User: The target is regulatory protein RecX from a Thermoleophilaceae bacterium.

Target sequence: MPSPDANQRALELAYRTLSTRDRTVAEVRALLERKGVGLEAIDHAVVELTAARFLDDERFARLFTEDKRGIERWGSQRIERDLHRRGVPDHLIEAALAVTDRDDELATAMGLLSAKLPSCGSDRDRDRAWRLLVRKGYEPELAYEAVREHGRRAQPT

Starting minibinder: SAEERAKRRRIRKLMLELWYAAAQLEGVLRKLAAGPHSPEAEERRRRAEELIREVKELYRQLKRGGLTEEQERLIQERLREVREI

Computed backbone of the complex, before any changes:
């Protein structure tokens, strides 16, 4: 049975890390384990913070996805890998990614090409553009479409 | 927008601080209940109970949404008082 001191220490450590930035449940658990907090005290802290909505993996996944799409212009595959690595359950990752439809993701990919590879006339240029998008996490079929549409708009035929 | 996301993050941070402050004050009250009676202990108990009510009211205000400069100043003042108790 965890002591009140162990529960209080777990809450204090979790509070301190949450006050610096948003965290997933898995990240808070991992931090408390590294600090030597017992499992029952960790569970207590996670339950309390989740009930108060200071831990919320759905919110984390949604906001993380919005930031990575809007600022970093990451594709869905990269966002998915990073959310999974941070311990977000798969069904919450799927829900967060489903908010953006294909046309919006296509537009984001084309915006990235316009910023980084404005010239896209040769087969070599198109291959380089496609590889850039795949590296950023866009699905290969969507990346192909984005490169094709970017080339059409950037140069008259 | 970036401004709206920053404001919502600020509100969540202030709510976390108020929530944790209430937990700290509950700890103070438990220690006072276990200790000796005195006029000084009774005054600290009354202050802690008043602060808990004020902290929880500020928390509810933030939960309803929005953040004014007046609310932020009040929150910082109450959090300082919690640290001093």
């Amino acid at each position: 049975m965890p002591s009140p001191d162990a529960n209080q220490r777990a809450l204090e450590l979790a509070y301190r890390t949450l006050s610096t930035r948003d965290r997933t449940v898995a990240e808070v658990r991992a931090l408390l384990e590294r600090k030597g907090v017992g499992l029952e005290a960790i569970d207590h802290a996670v339950v309390e913070l989740t009930a108060a909505r200071f831990l919320d993996d759905e919110r984390f996944a949604r906001l993380f996805t919005e930031d990575k799409r809007g600022i970093e212009r990451w594709g869905s595959q990269r966002i998915e890998r990073d959310l999974h690595r941070r311990g977000v359950p798969d069904h919450l990752i799927e829900a967060a990614l489903a908010v953006t439809d294909r046309d919006d993701e296509l537009a984001t990919a084309m915006g990235l090409l316009s910023a980084k590879l404005p010239s896209c006339g040769s087969d070599r240029d198109r291959d380089r553009a496609w590889r850039l998008l795949v590296r950023k996490g866009y699905e290969p079929e969507l990346a192909y479409e984005a490169v094709r549409e970017h080339g059409r708009r950037a140069q008259p035929t | 927008s970036a401004e709206e996301r920053a404001k919502r993050r600020r509100i969540r941070k202030l709510m976390l601080e108020l929530w944790y402050a209430a937990a700290q004050l509950e700890g103070v009250l438990r220690k006072l209940a276990a200790g000796p009676h005195s006029p000084e202990a009774e005054e600290r108990r009354r202050r802690a109970e008043e602060l808990i009510r004020e902290v929880k009211e500020l928390y509810r205000q933030l939960k309803r949404g929005g953040l004014t400069e007046e609310q932020e100043r009040l929150i910082q003042e109450r959090l300082r008082e919690v640290r001093e108790i």

Model: All structures here are computed, and every statement about binding comes from a prediction of the interface rather than a measurement.

User: What happens with Tyr20 to Met in the binder's first helix? The tyrosine lies against the target's Glu12 and Tyr15.

Model: The variant underperforms the starting design in silico by a wide margin. Met20 reaches both residues, plus target Leu11, so the list of contacts doesn't explain the drop. A flexible chain may brace this patch less well than a ring.

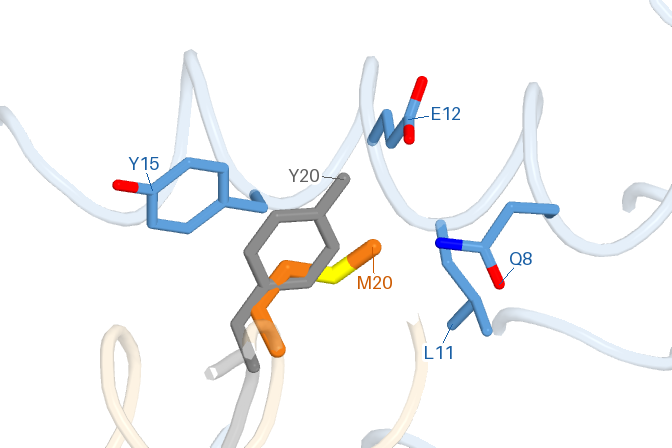
Tyr20 to Met beside target Gln8, Leu11, Glu12 and Tyr15, with the old side chain gray, the new one orange and target residues blue. Here and below, any dashes link polar atoms that lie close in one sampled model; the text counts only contacts that most of the models share.

User: And the binder's Leu16 to Ala? The leucine nestles among target Tyr15, Leu18, Ser19 and Phe54.

Model: It heavily underperforms, and no reliable binding arrangement is predicted. Alanine's methyl group is probably too small to fill this largely hydrophobic spot. The starting design remains the current lead.

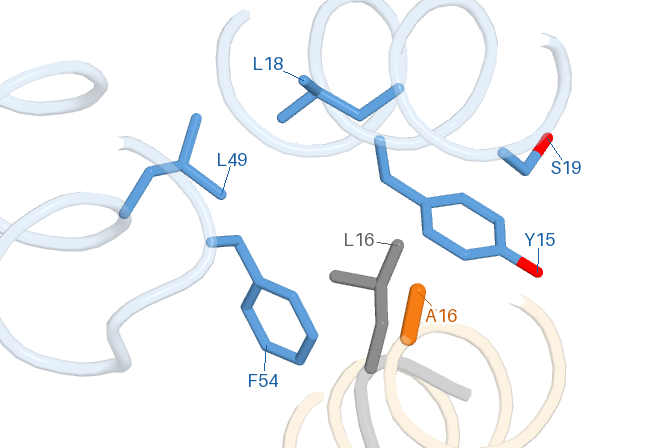
Leu16 to Ala amid target Tyr15, Leu18, Ser19, Leu49 and Phe54.

User: What about Glu17 to Asp, where the binder's glutamate only grazes target Tyr15?

Model: This outperforms the start in silico and becomes the current lead. Asp17 rests against Tyr15 and hydrogen-bonds to it. The charge is unchanged, so the shorter side chain likely just places its carboxylate better.

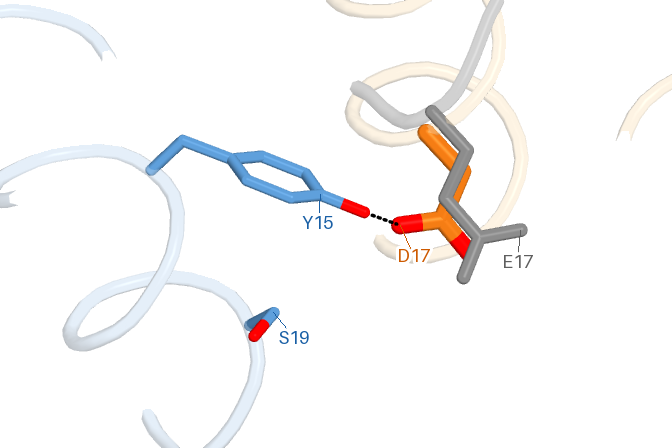
Glu17 to Asp near target Tyr15 and Ser19.

User: Suppose Tyr20 to Met now comes with Gln24 to Arg. The binder's Tyr20 touches target Leu11, Glu12 and Tyr15, while Gln24 has no consistent partner.

Model: The pair performs on a par with the current lead and is not kept. Met20 retains the tyrosine's neighbors and Arg24 forms a salt bridge with target Glu12, while the binder's Leu16 loses touch with target Ser19. The new bridge, or the Asp17 already present, may offset methionine's earlier cost.

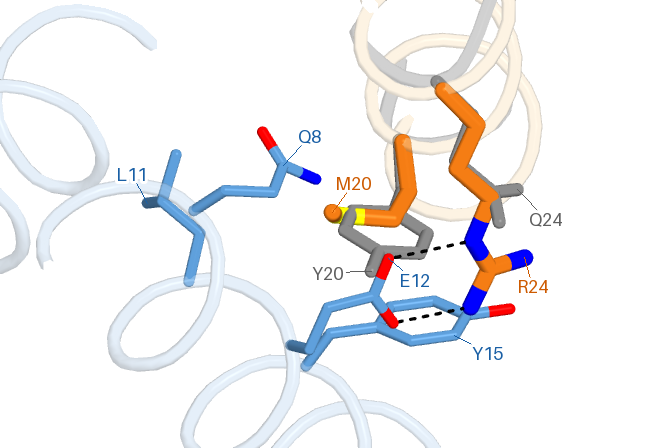
Tyr20 to Met and Gln24 to Arg, with target Gln8, Leu11, Glu12 and Tyr15.

User: How about Arg12 to Ala with Tyr20 to Trp? The binder's Arg12 pairs with target Asp22 but sits near the positive Arg59, and Tyr20 covers target Leu11, Glu12 and Tyr15.

Model: There is no real change in silico, so the current lead stays. Ala12 merely brushes target Phe54, and Trp20 covers the same patch as tyrosine. Losing a salt bridge and relieving a repulsion may roughly cancel.

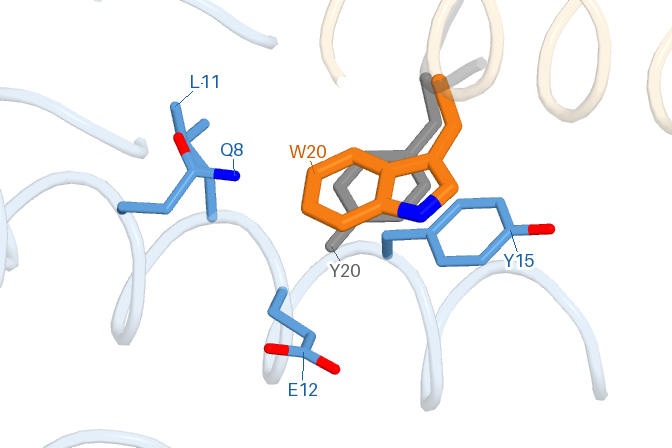
Tyr20 to Trp beside target Gln8, Leu11, Glu12 and Tyr15.

User: What does Leu74 to Glu do? That leucine, in the binder's third helix, has no lasting contact with the target.

Model: The variant ties with the current lead and is set aside. Glu74 also stays clear of the target, which is probably why the added charge matters little.

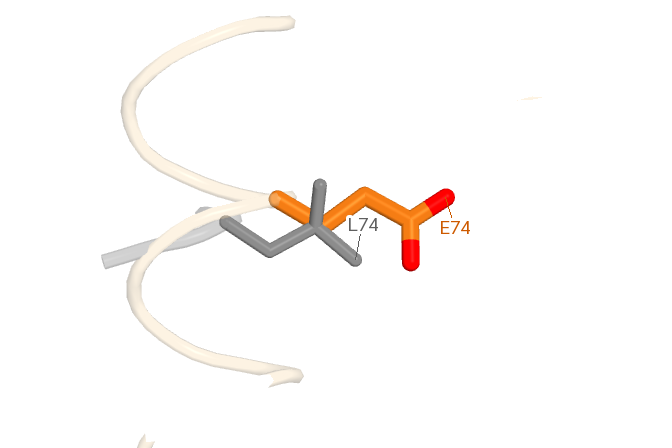
Leu74 to Glu, with no target residue near enough to show.

User: And Arg12 to Phe with Met15 to Trp? The binder's Arg12 lies by target Asp22 and Arg59, and Met15 leans on target Phe54.

Model: Together they underperform badly, leaving no dependable model of the complex. Two bulky rings might crowd the surface around Phe54, though either substitution could be responsible.

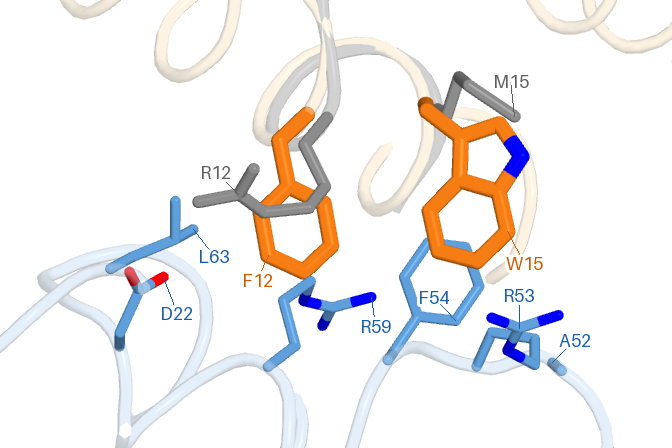
Arg12 to Phe and Met15 to Trp, overlaid on the earlier design's pose, with target Asp22, Ala52, Arg53, Phe54, Arg59 and Leu63.

User: What about Leu32 to Ile and Lys63 to Gly, in the binder's first and second helices? Neither original residue engages the target steadily.

Model: Performance in silico is level, and neither is adopted. The replacements find no partners either. The binder's Leu16 slips off target Ser19, apparently at little cost.

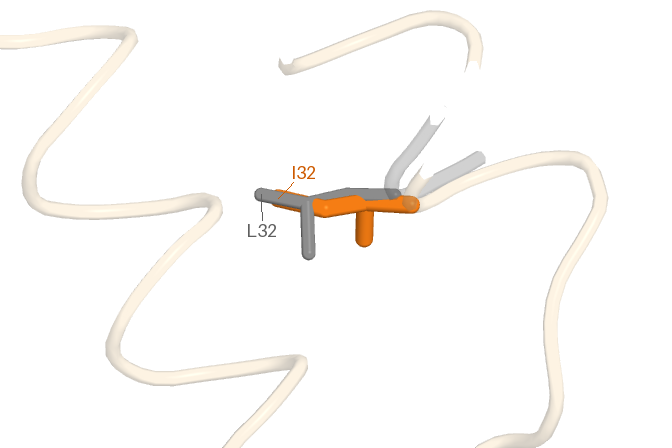
Leu32 to Ile, with no target residue within drawing range.

User: How do Met15 to Val and Tyr20 to Ile fare? The binder's Met15 meets target Phe54, and Tyr20 meets target Leu11, Glu12 and Tyr15.

Model: They underperform the current lead severely, and the binder has no convincing predicted placement. Both replacements are shorter and branch near the backbone, which could reduce their reach and suit the helix less well. Their separate effects are unknown.

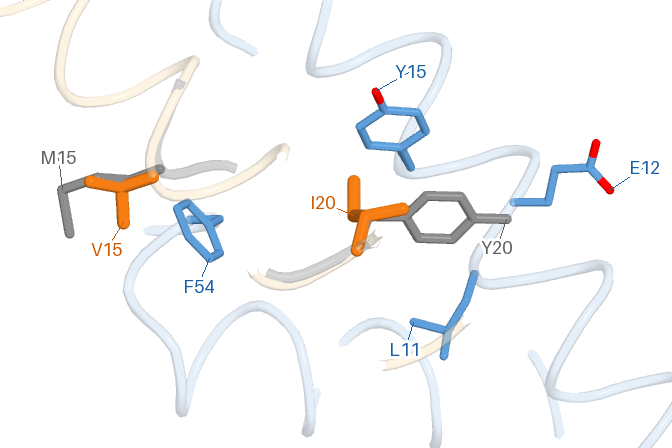
Tyr20 to Ile and Met15 to Val, superimposed on the earlier design's pose, with target Leu11, Glu12, Tyr15 and Phe54.

User: And Trp19 to Thr? The binder's tryptophan sits among target Leu11, Glu48, Leu49, Ala52 and Phe54.

Model: In silico it underperforms by a long way, with no trustworthy docked structure. Small, polar threonine presumably leaves empty a mostly hydrophobic pocket that the broad indole ring fills.

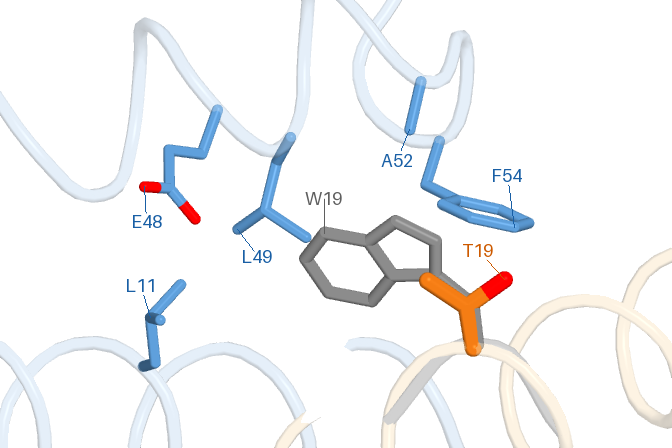
Trp19 to Thr among target Leu11, Glu48, Leu49, Ala52 and Phe54.

User: What if Tyr20 to Met is paired with Ala23 to Val? The binder's Tyr20 lies on target Leu11, Glu12 and Tyr15, and Ala23 makes no stable contact.

Model: This variant outperforms the current lead and replaces it, keeping Asp17. Met20 holds the same patch, while Val23 settles against target Gln8 and Leu11. The binder's Arg30 also joins in, touching target Pro4, forming a salt bridge with Asp5 and hydrogen-bonding to Gln8. The longer interface plausibly explains the gain, though valine is not tested without methionine.

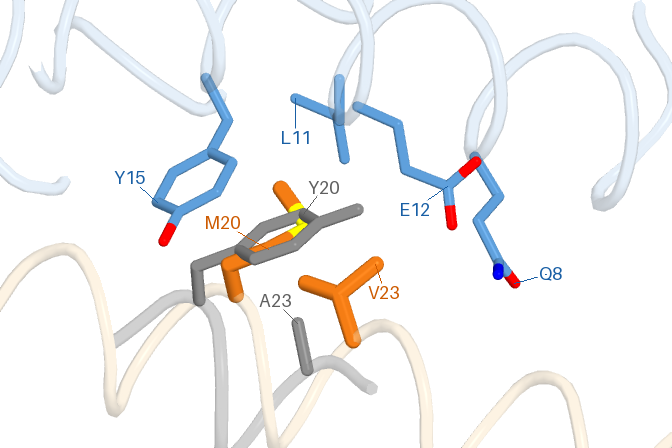
Tyr20 to Met and Ala23 to Val, with target Gln8, Leu11, Glu12 and Tyr15.

User: From there, what about Gln24 to Arg with Leu32 to Val? The binder's Gln24 now skims target Gln8 and Glu12, while Leu32 has no regular contact.

Model: The result matches the current lead, which stays. Arg24 lies along target Glu12 and forms a salt bridge with it, and Val32 remains outside the interface. An exposed ion pair may gain little over contact with water.

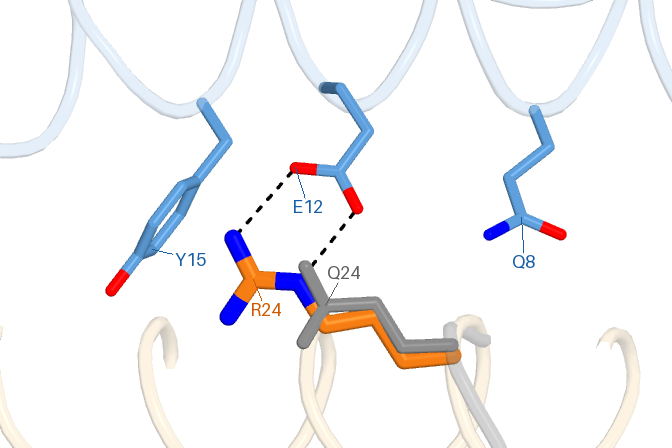
Gln24 to Arg near target Gln8, Glu12 and Tyr15.

User: And Gln24 to Arg with Arg83 to Glu? The binder's Gln24 lightly touches target Gln8 and Glu12, and Arg83, in the third helix, has no steady partner.

Model: It neither outperforms nor underperforms, so it is not carried forward. Arg24 pairs with target Glu12, Glu83 stays unengaged, and the binder's Lys13 now meets target Ser19. These additions seem to count for little.

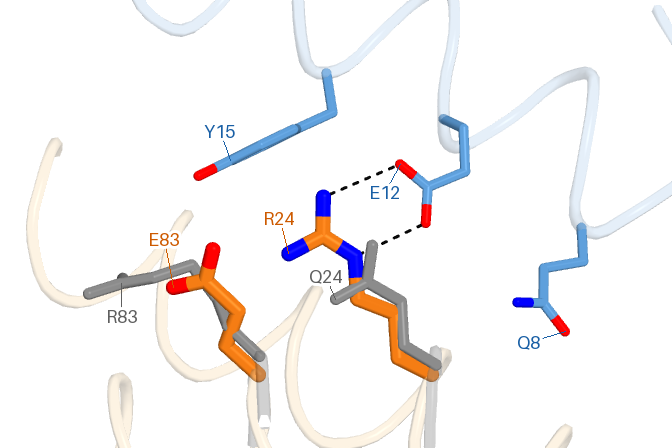
Gln24 to Arg and Arg83 to Glu, with target Gln8, Glu12 and Tyr15.

User: What about Arg10 to Gln with Gln24 to Arg? The binder's Arg10 makes no persistent contact, and Gln24 grazes target Gln8 and Glu12.

Model: The current lead stands, as the two are about even in silico. Gln10 finds no partner, while the binder's Arg24 and Lys13 again reach target Glu12 and Ser19, respectively. Removing this positive charge brings no evident benefit.

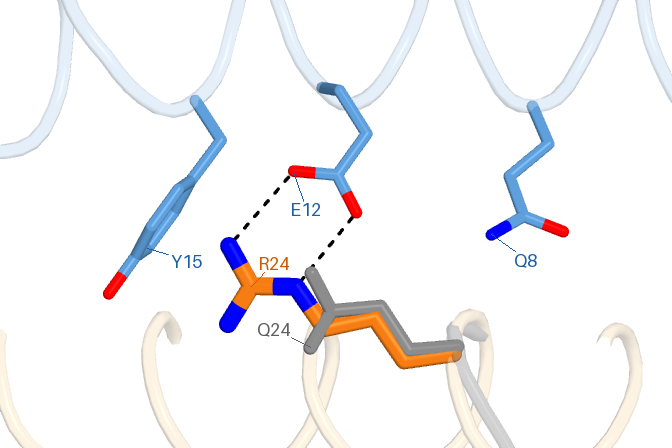
Gln24 to Arg alongside target Gln8, Glu12 and Tyr15.

User: How about Arg12 to Tyr with Val23 to Leu? The binder's Arg12 is now close to target Arg59 without its Asp22 bridge, and Val23 rests on target Gln8 and Leu11.

Model: The pair greatly underperforms, and the binder docks differently. Tyr12 lies against target Leu18, Ser19 and Phe54, hydrogen-bonding to Arg59 and the backbone of Phe54. Leu23 keeps target Gln8 but loses Leu11. Either substitution may push the helix out of place, and the new contacts evidently don't compensate.

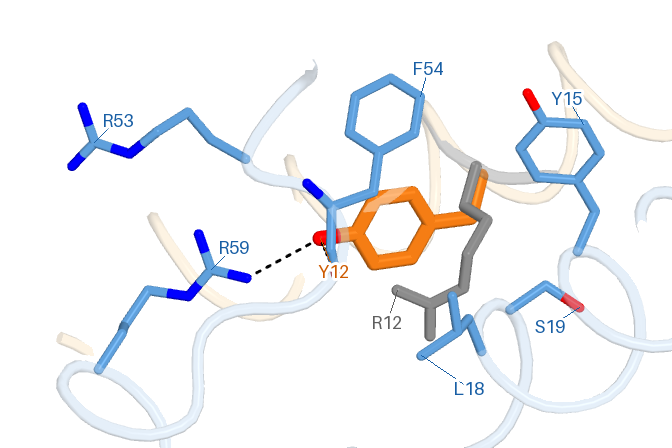
Arg12 to Tyr, with the old binder overlaid on the new pose, beside target Tyr15, Leu18, Ser19, Arg53, Phe54 and Arg59.

User: And Arg8 to Glu with Gln24 to Arg? The binder's Arg8 has no consistent partner, and Gln24 brushes target Gln8 and Glu12.

Model: This combination outperforms in silico and becomes the current lead. Arg24 makes its salt bridge with target Glu12, and the binder's Arg12 now presses against target Arg59. Glu8 has no steady contact, so it offers no direct explanation. Since other Arg24 variants only tie, Glu8 may help indirectly by tempering a very positive stretch of helix, but it is never tested alone.

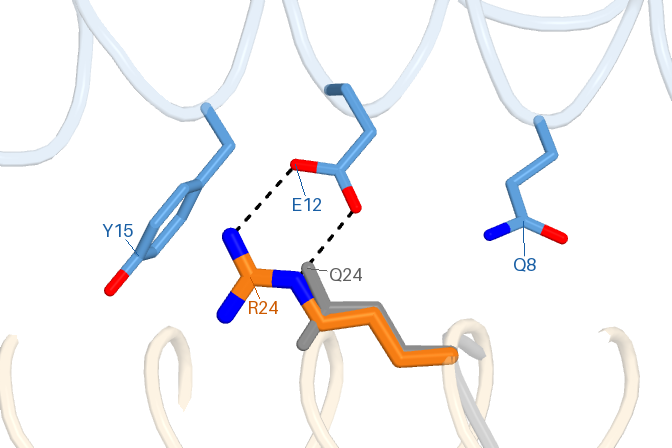
Gln24 to Arg facing target Gln8, Glu12 and Tyr15.

User: What happens with Val23 to Pro? The binder's valine sits against target Gln8 and Leu11.

Model: It underperforms the current lead, so valine stays. Pro23 scarcely reaches target Gln8, and the binder's Arg30 loses both its contact with target Pro4 and its hydrogen bond to Gln8. Proline cannot donate a backbone hydrogen bond and probably distorts the helix.

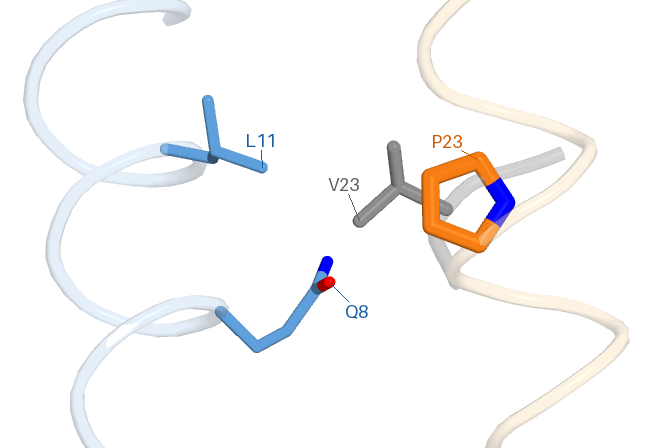
Val23 to Pro near target Gln8 and Leu11.

User: And Arg12 to Trp with Trp19 to Gln? The binder's Arg12 abuts target Arg59, and Trp19 fills the pocket of target Leu11, Glu48, Leu49, Ala52 and Phe54.

Model: The variant underperforms sharply in silico. Trp12 touches target Phe54 and Arg59 and hydrogen-bonds to the backbone of Leu18, while Gln19 reaches only target Tyr15 and Phe54. The binder also loses Asp17's hydrogen bond, and Met20 and Arg24 no longer rest on target Leu11 and Glu12, respectively. Emptying the pocket is a likely cause, as with threonine, though Trp12 may contribute.

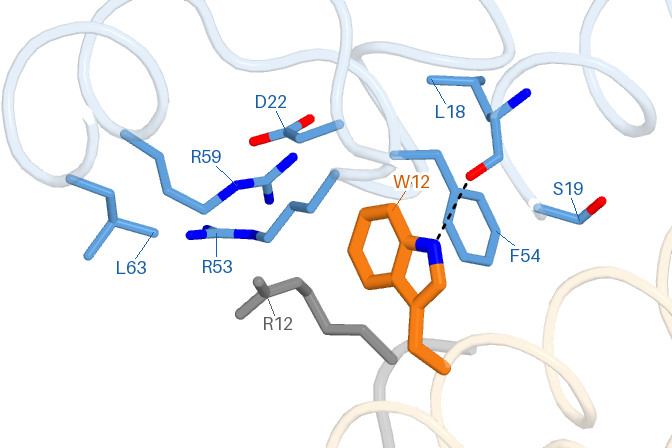
Arg12 to Trp among target Leu18, Ser19, Asp22, Arg53, Phe54, Arg59 and Leu63.

User: Which design is best overall, and what does this target want from a binder?

Model: The best carries Arg8 to Glu, Glu17 to Asp, Tyr20 to Met, Ala23 to Val and Gln24 to Arg. It far outperforms the start in silico, with a confidently predicted interface.

Final sequence: SAEERAKERRIRKLMLDLWMAAVRLEGVLRKLAAGPHSPEAEERRRRAEELIREVKELYRQLKRGGLTEEQERLIQERLREVREI

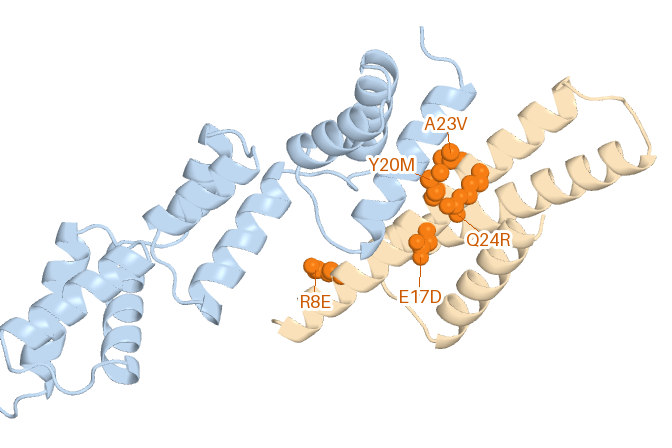
The final complex, with the target pale blue, the binder pale orange and side chains that differ from the start as orange spheres.

The predictions favor a single helix presenting a hydrophobic center. The binder's Trp19 supplies a large ring for the target pocket around Leu11, Leu49 and Phe54, while Leu16 fills the space by target Tyr15 and Leu18, and Met15 adds cover on Phe54. Position 20 takes a sizeable side chain over target Leu11, Glu12 and Tyr15, though methionine fares well only alongside other substitutions. Compact valine suits position 23, by target Gln8 and Leu11.

Around that center, the models favor complementary polar groups, most clearly the binder's short Asp17 for target Tyr15. The binder's Arg24 pairs with target Glu12, Arg30 with Asp5, and Arg5 with Glu66 and Asp67, although an added salt bridge does not guarantee a gain.

The predictions argue against shrinking the binder's Leu16 or Trp19, or placing proline at 23. Aromatic rings at 12, replacements for Met15, isoleucine at 20 and leucine at 23 also warrant caution, though each underperforms only as part of a pair.